The starting design is a 64-residue helical minibinder that sits against a fasciclin domain protein from Candidatus Prometheoarchaeum syntrophicum. All structures and effects on binding described here are computed predictions rather than measurements.

Target sequence: MNAFNLFLEGIEAVKLTEDLKDKGPFTIIAPVEEAIRKLPEKTIFKLFHDKEVLRKVFSNHILPGKHSSFDLSHRKSIPTLEGNMIEIFQNGEKIGSANILIKDILGTNGVIHIVDNLMVPDDVFDFQV

Starting binder sequence: MSKKFKKLLEIVKEVLQDLIKNGKPVNAEEVLEKISQYPDLSDEEYEIAKNVALQLAEIILKIQ

Predicted structure:
Amino acid sequence: MNAFNLFLEGIEAVKLTEDLKDKGPFTIIAPVEEAIRKLPEKTIFKLFHDKEVLRKVFSNHILPGKHSSFDLSHRKSIPTLEGNMIEIFQNGEKIGSANILIKDILGTNGVIHIVDNLMVPDDVFDFQV
Amino acid sequence: MSKKFKKLLEIVKEVLQDLIKNGKPVNAEEVLEKISQYPDLSDEEYEIAKNVALQLAEIILKIQ
Repeated sequence: MNAFNLFLEGIEAVKLTEDLKDKGPFTIIAPVEEAIRKLPEKTIFKLFHDKEVLRKVFSNHILPGKHSSFDLSHRKSIPTLEGNMIEIFQNGEKIGSANILIKDILGTNGVIHIVDNLMVPDDVFDFQV
Repeated sequence: MSKKFKKLLEIVKEVLQDLIKNGKPVNAEEVLEKISQYPDLSDEEYEIAKNVALQLAEIILKIQ
């Protein structure tokens, strides 16, 4: 079972690492494989075959700045690289529609929080499925 | 998410954090060595933890 295969594939496909280069720090909200695979197969196909959609969705999982779980617990909302504000609930344990499974994986230039759901901007799939 | 999978994710986090705190490279050799030190993993659990750790290491490298 690959825990982040689709997430890594998407980051590579839209070349987000090149956009993040020399810009930081960042917080990555990393959905586990099942969080993506529970979407309908047609939705997953469209996501990975429409680079505009893929980039919008994946940029919604990158937060400017280094935001620990402690930092998240002191905010009601936070901007994403995509440009949306995402609401924070349950004292920082839920970000948007996603529950944080594993928090505070600290790197030198950022933080990773592992989540159980893909955070899709409101208008991406409702009109394109 | 199963409790078993979440437990494996916690182990992987411990491995990665230990490598980072000690200034060790986060690569396959170091990760596999650390995971092998956990005594109660089945062969399947070991492979899952190994794959998860390597993928998280890749994510870490992409944000550096």

On the binder's first helix, L9, E10, K13 and Q17 follow the target loop from I102 to L106. On its third helix, Q55, L56 and I59 gather around target F4, while K62 reaches target T17 and I63 meets target I28. This design is the first parent sequence. Each candidate is compared with the current parent and replaces it only if predicted to be better.

The first candidate carries Q55I. Binder Q55 lies against target N2, F4 and L8 and hydrogen-bonds to the backbone of A3 and F4. With Q55I, the binder's predicted hold on the target loosens sharply. Isoleucine still touches target F4 and L8, but its side chain cannot form hydrogen bonds, and binder I59 loses target F4, F7 and L8. The polar contacts probably help seat the third helix.

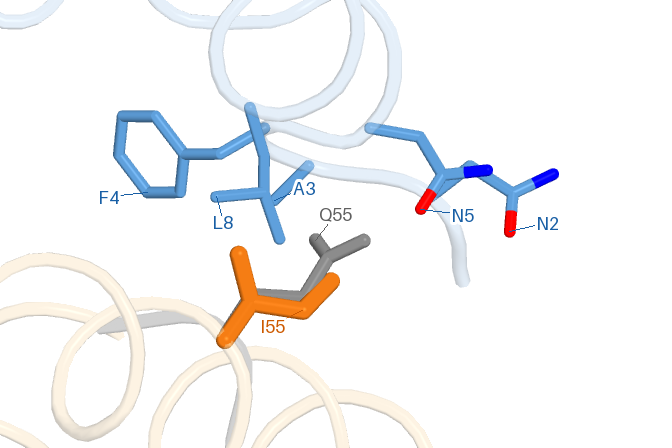
Q55I beside target N2, A3, F4 and L8, with the old side chain gray, the new one orange and target residues blue. These views use one predicted model apiece and draw its polar contacts as dashes; some don't hold up in repeat predictions, and the text doesn't count them.

The next candidate combines Q55E, at that same site, with K6E, where the lysine only grazes target L101 and I102. Its predicted affinity is about the same, so the parent sequence stays. E55 reproduces the glutamine's packing and backbone hydrogen bonds, plausibly because both side chains offer an oxygen acceptor at the same reach. E6 remains peripheral.

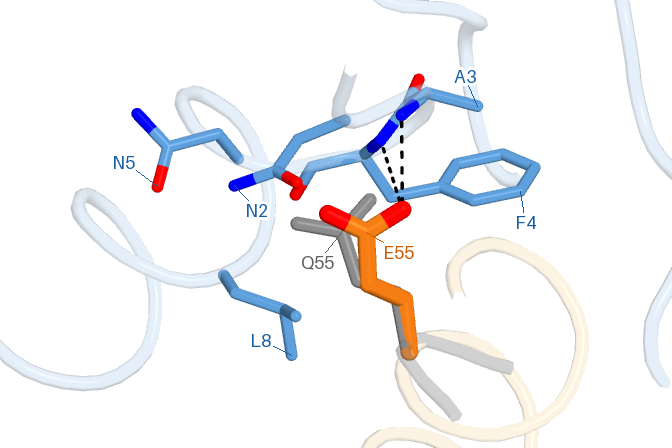
Q55E with target N2, A3, F4, N5 and L8.

F5E and Q55F together replace a phenylalanine resting on target M1 and A3 and the hydrogen-bonding glutamine. The modelled outcome for engagement of the target is a large loss. E5 finds no stable partner, and F55 meets target F4, F7 and L8 without the hydrogen bonds. Either mutation could be responsible.

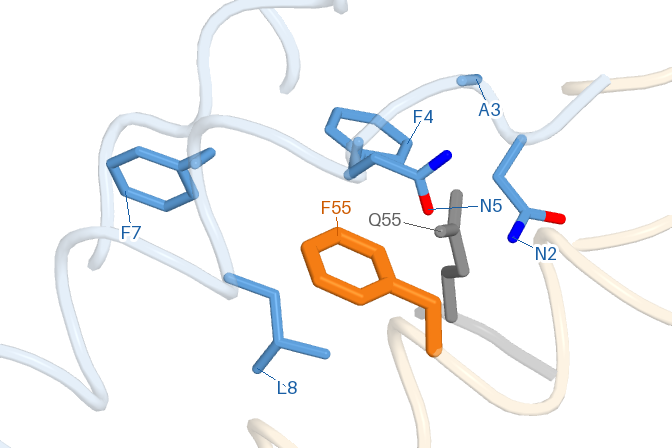
Q55F among target A3, F4, F7 and L8.

K62M replaces a third-helix lysine that touches target L8 and T17 and forms a salt bridge with E12. With K62M, the predicted hold tightens, and this becomes the parent sequence. Methionine settles against target I11 and T17, while binder I60 gains target I105 and binder I63 gains target V111. Nonpolar packing here appears to be worth more than the salt bridge.

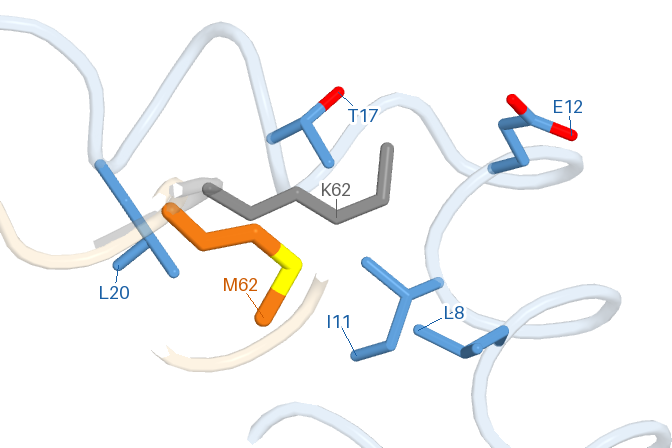
K62M near target L8, I11, E12, T17 and L20.

Q55I is now tried in this background, where the glutamine still bonds to the backbone of target A3 and F4. The variant's computed affinity falls steeply. Again the hydrogen bonds vanish and binder I59 slips off target F4 and L8, suggesting that M62 cannot compensate for a lost anchor two turns away.

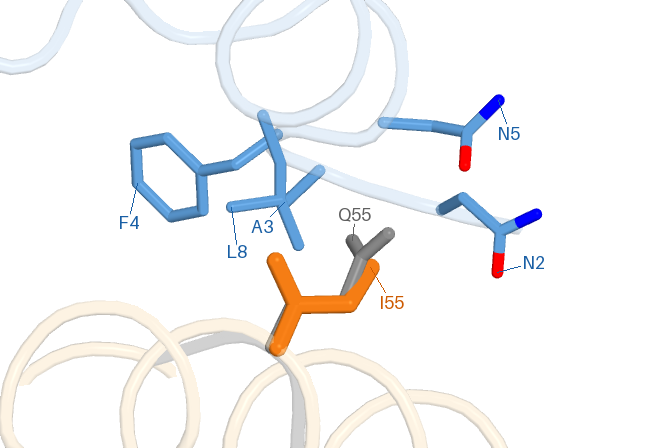
Q55I with target N2, A3, F4, N5 and L8.

Another candidate pairs K6I with I63A. In the parent, K6 touches target I102, and I63 lies on target I28, G110, V111 and I112. The predicted outcome is improved engagement, and both mutations join K62M in the parent sequence. I6 only brushes target L101 and I102. A63 nestles against target F26 and I28 and makes a backbone-to-backbone hydrogen bond with F26, while binder M62 gains target I28 and binder Q64 gains target N109. The smaller side chain may let the helix end approach the target strand, though neither mutation is tested alone.

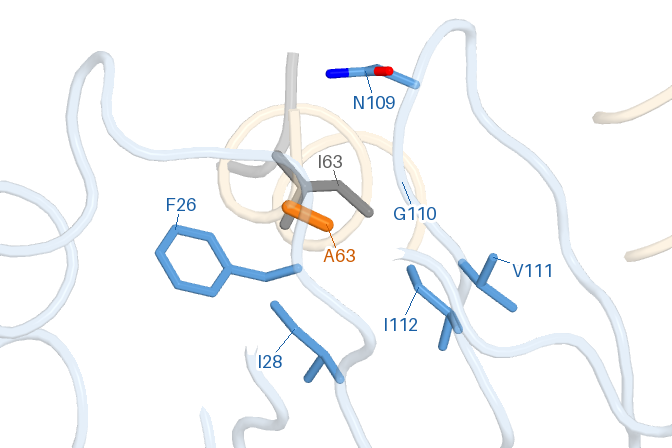
I63A beside target F26, I28 and N109 to I112.

M62L alters the methionine that now contacts target I11, T17, L20 and I28. With leucine, the expected hold is essentially unchanged, and the parent keeps M62. Leucine reaches the same target residues, so this patch seems to accept either long nonpolar side chain.

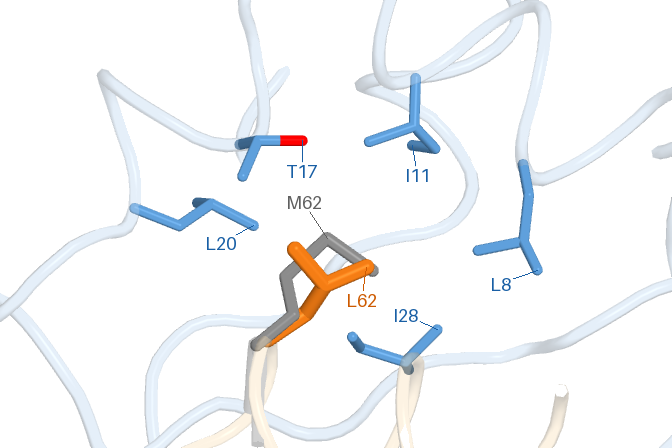
M62L facing target I11, T17, L20 and I28.

I60F enlarges a third-helix residue lying against target I105 and I112. The variant's predicted affinity decreases. The ring keeps those partners and adds target L106 and G107, while binder Q64 loses target N109. Extra bulk may shift the end of the helix, a reminder that touching more residues need not mean fitting better.

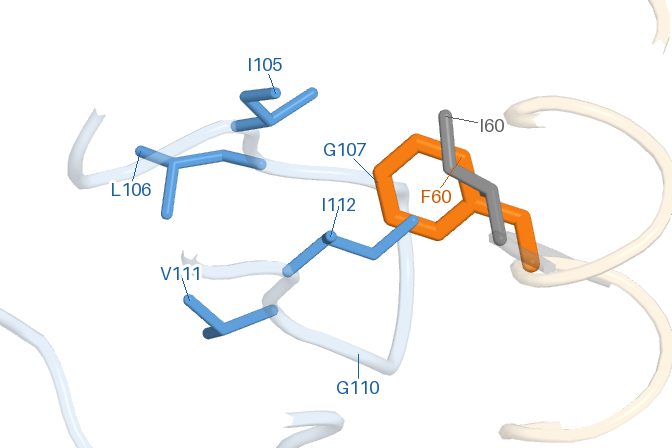
I60F alongside target I105, L106, G107 and I112.

Next come I20V and L56I. Binder I20 skims target L106 and G107, whereas L56 sits among target F4, I105 and I114. The computed result for engagement is a loss. V20 stays marginal, I56 no longer reaches target I114, and binder residues 62 to 64 shed contacts. Branching next to the backbone may suit position 56 poorly, although I20V could contribute.

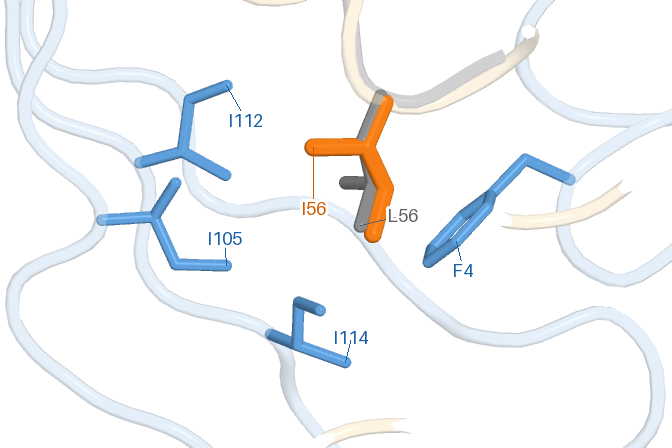
L56I among target F4, I105, I112 and I114.

I48Y puts an aromatic ring at a third-helix position with no lasting target contact. With I48Y, the modelled hold stays about the same, and the mutation is not kept. Tyrosine reaches target M1, but touching a probably mobile chain end may add little.

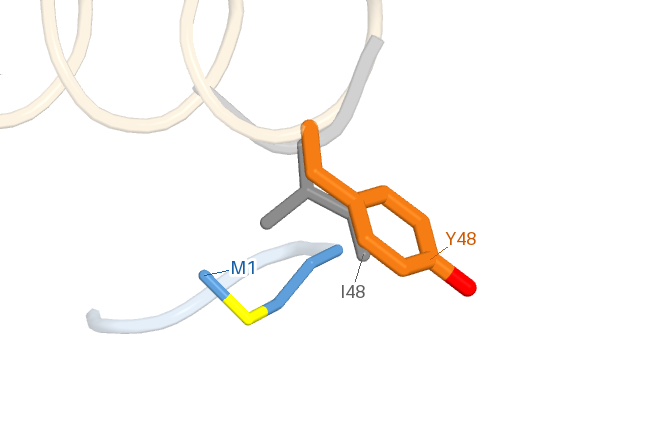
I48Y next to target M1.

V31I adds a carbon to a second-helix residue that lies away from the target. Predicted affinity is maintained, and the parent sequence stands. I31 also has no stable target contact, consistent with a conservative change outside the interface.

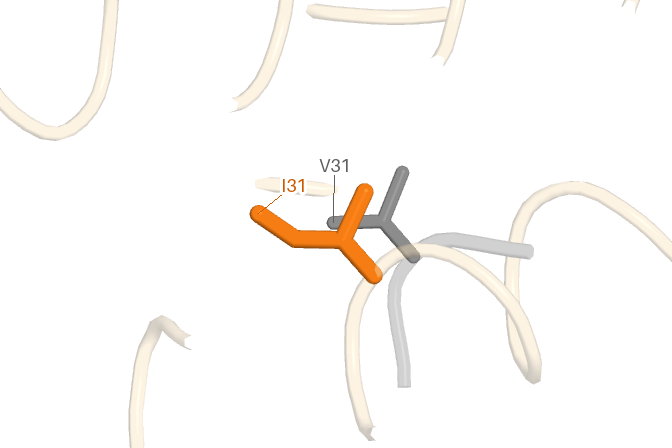
V31I, with no target residue near enough to draw.

Q55F is next paired with E58V. In the current parent, Q55 hydrogen-bonds to target N5 and the F4 backbone, and E58 leans on target L8. Engagement is predicted to suffer a large loss. V58 still touches target L8, and F55 meets target F4, F7 and L8, but the hydrogen bonds disappear and binder I59 loses target F4 and L8. The resemblance to Q55I points toward position 55 without excluding E58V.

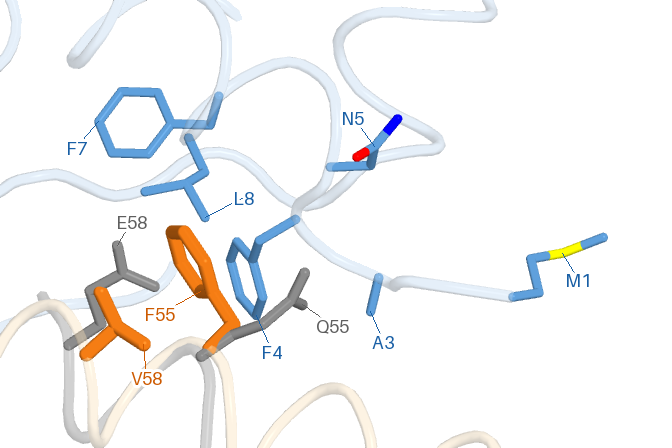
Q55F and E58V with target F4, N5, F7 and L8.

F5W and M62H change a phenylalanine now touching target V32 and the methionine on target I11, T17, L20 and I28. With this pair, the predicted hold loosens greatly. W5 lies on target M1 and A3 instead, and H62 keeps only target I11 and T17. A rigid, polar ring may fit that patch badly, though the tryptophan's share is unknown.

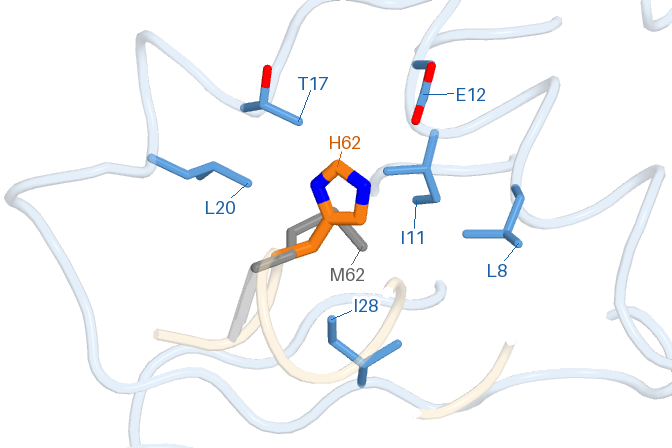
M62H near target I11, T17, L20 and I28.

K13E and A63D introduce two acidic side chains. Binder K13 lies across target I102 and I105 and bonds to the K103 backbone, while A63 sits against target F26 and I28. The variant's expected affinity drops markedly. E13 retains only target I105, and D63 leaves the strand for target L20 and N109. Glutamate cannot replace lysine as a hydrogen-bond donor, and aspartate is costly to bury, so both may contribute.

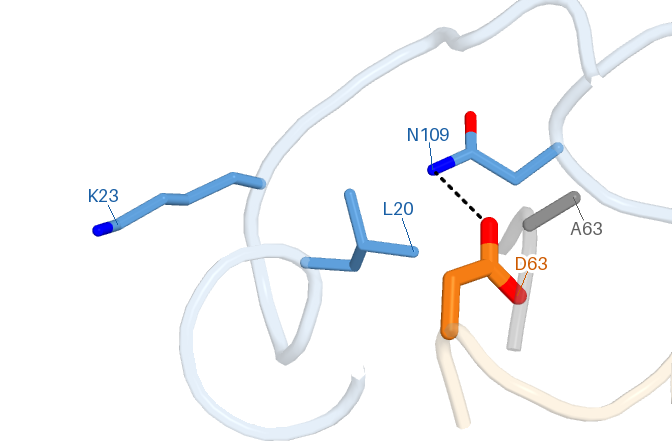
A63D with target L20, K23 and N109, the old binder overlaid on the new pose.

L9W and M62V enlarge a leucine touching target I102 and shorten the methionine that extends to target L20. The modelled outcome is a large loss of engagement. W9 spreads over target A3, F4, I102 and I114, but binder M1 loses target V32 and E34, and binder E10 loses target I102. V62 falls short of target L20. Crowding at one site and underfilling at the other are both plausible causes.

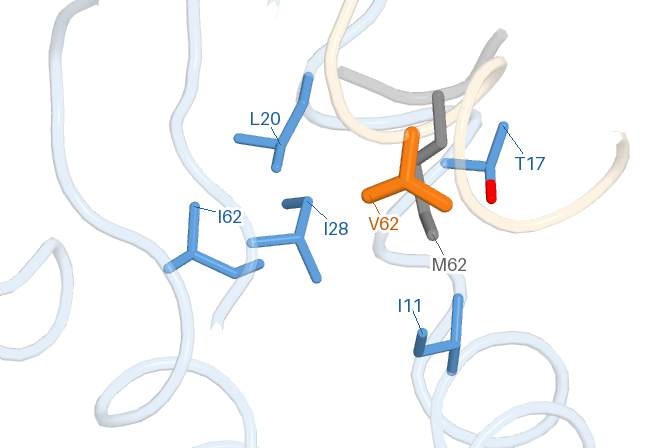
M62V facing target I11, T17, L20 and I28.

Q55L and Q64H replace the glutamine bonded to target F4 and N5 and the terminal glutamine touching target N109. With both, the computed hold becomes much looser. H64 gains a hydrogen bond to target T108, but L55 merely rests on target N2 and L8, and binder A63 loses its bond to target F26. The lost anchoring probably outweighs the new bond.

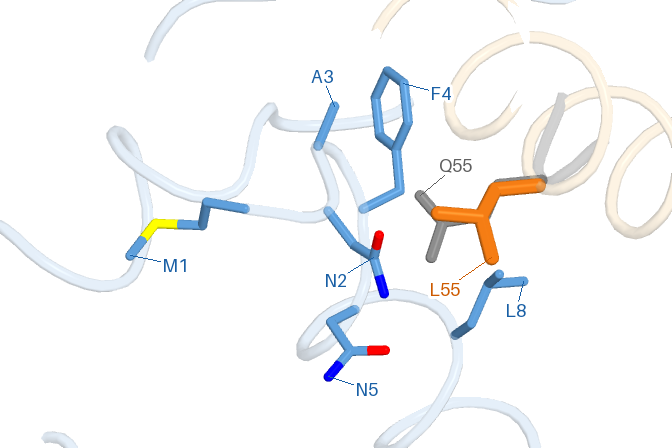
Q55L beside target N2, F4, N5 and L8.

E10M and Q55N alter a glutamate lying on target I102 and shorten the glutamine beside target F4 by one carbon. Predicted affinity decreases sharply. M10 still touches target I102, and N55 bonds to the backbone of target A3 and F4, yet binder A63 moves from target F26 and I28 to N109 and G110. The shorter amide may keep its bonds only by pulling the helix out of place, although E10M cannot be ruled out.

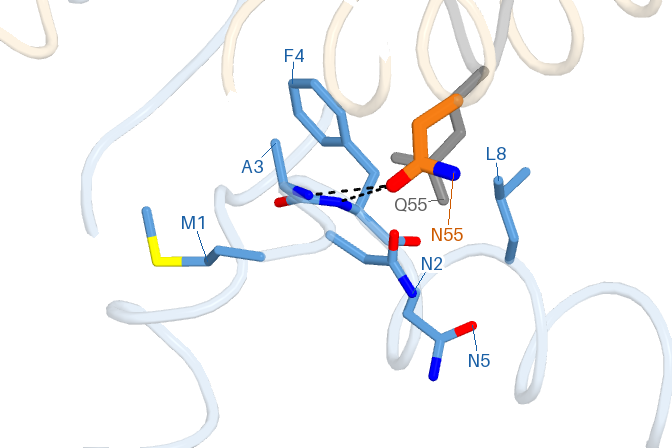
Q55N with target A3, F4, N5 and L8.

Q55E on its own swaps the amide bonded to target F4 and N5 for a carboxylate of equal length. The predicted outcome for engagement is no appreciable change, and Q55 stays. E55 touches target N2, F4 and L8 and hydrogen-bonds to N2 and the backbone of A3, F4 and N5. This supports the idea that reach and the ability to accept hydrogen bonds matter more here than charge.

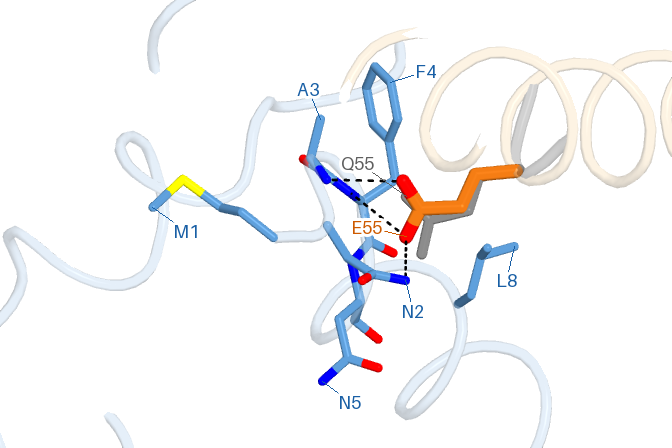
Q55E beside target N2, A3, F4, N5 and L8.

The best design overall carries K6I, K62M and I63A. Its interface is modelled with confidence, and it is predicted to bind far better than the starting design.

Final binder sequence: MSKKFIKLLEIVKEVLQDLIKNGKPVNAEEVLEKISQYPDLSDEEYEIAKNVALQLAEIILMAQ

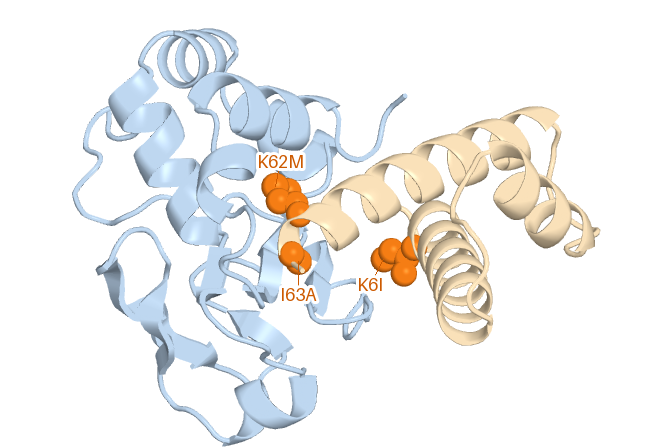
The final complex, with the target pale blue, the binder pale orange and the side chains from K6I, K62M and I63A as orange spheres.

Against this target, the predictions favor a largely nonpolar third-helix face anchored by a polar residue at position 55. Glutamine or glutamate there reaches the backbone around target F4, at the start of a helix, whereas every candidate with isoleucine, leucine, phenylalanine or asparagine fares far worse. Binder L56, I59 and I60 cover the hydrophobic surface around target F4, I105 and I112, and candidates carrying I56 or F60 lose ground. Position 62 suits methionine or leucine, which span target I11, T17, L20 and I28. Lysine does less well, as do the double mutants containing histidine or valine. At position 63, a small, uncharged residue appears to allow backbone pairing with target F26.

On the first helix, the favored design keeps L9 against target I102 and has K13 and Q17 bonded to the target loop's backbone. Tryptophan at 5 or 9 and acidic residues at 5, 13 or 63 look best avoided, although each is seen only alongside another mutation. The changes at outlying positions 31 and 48 bring no predicted gain.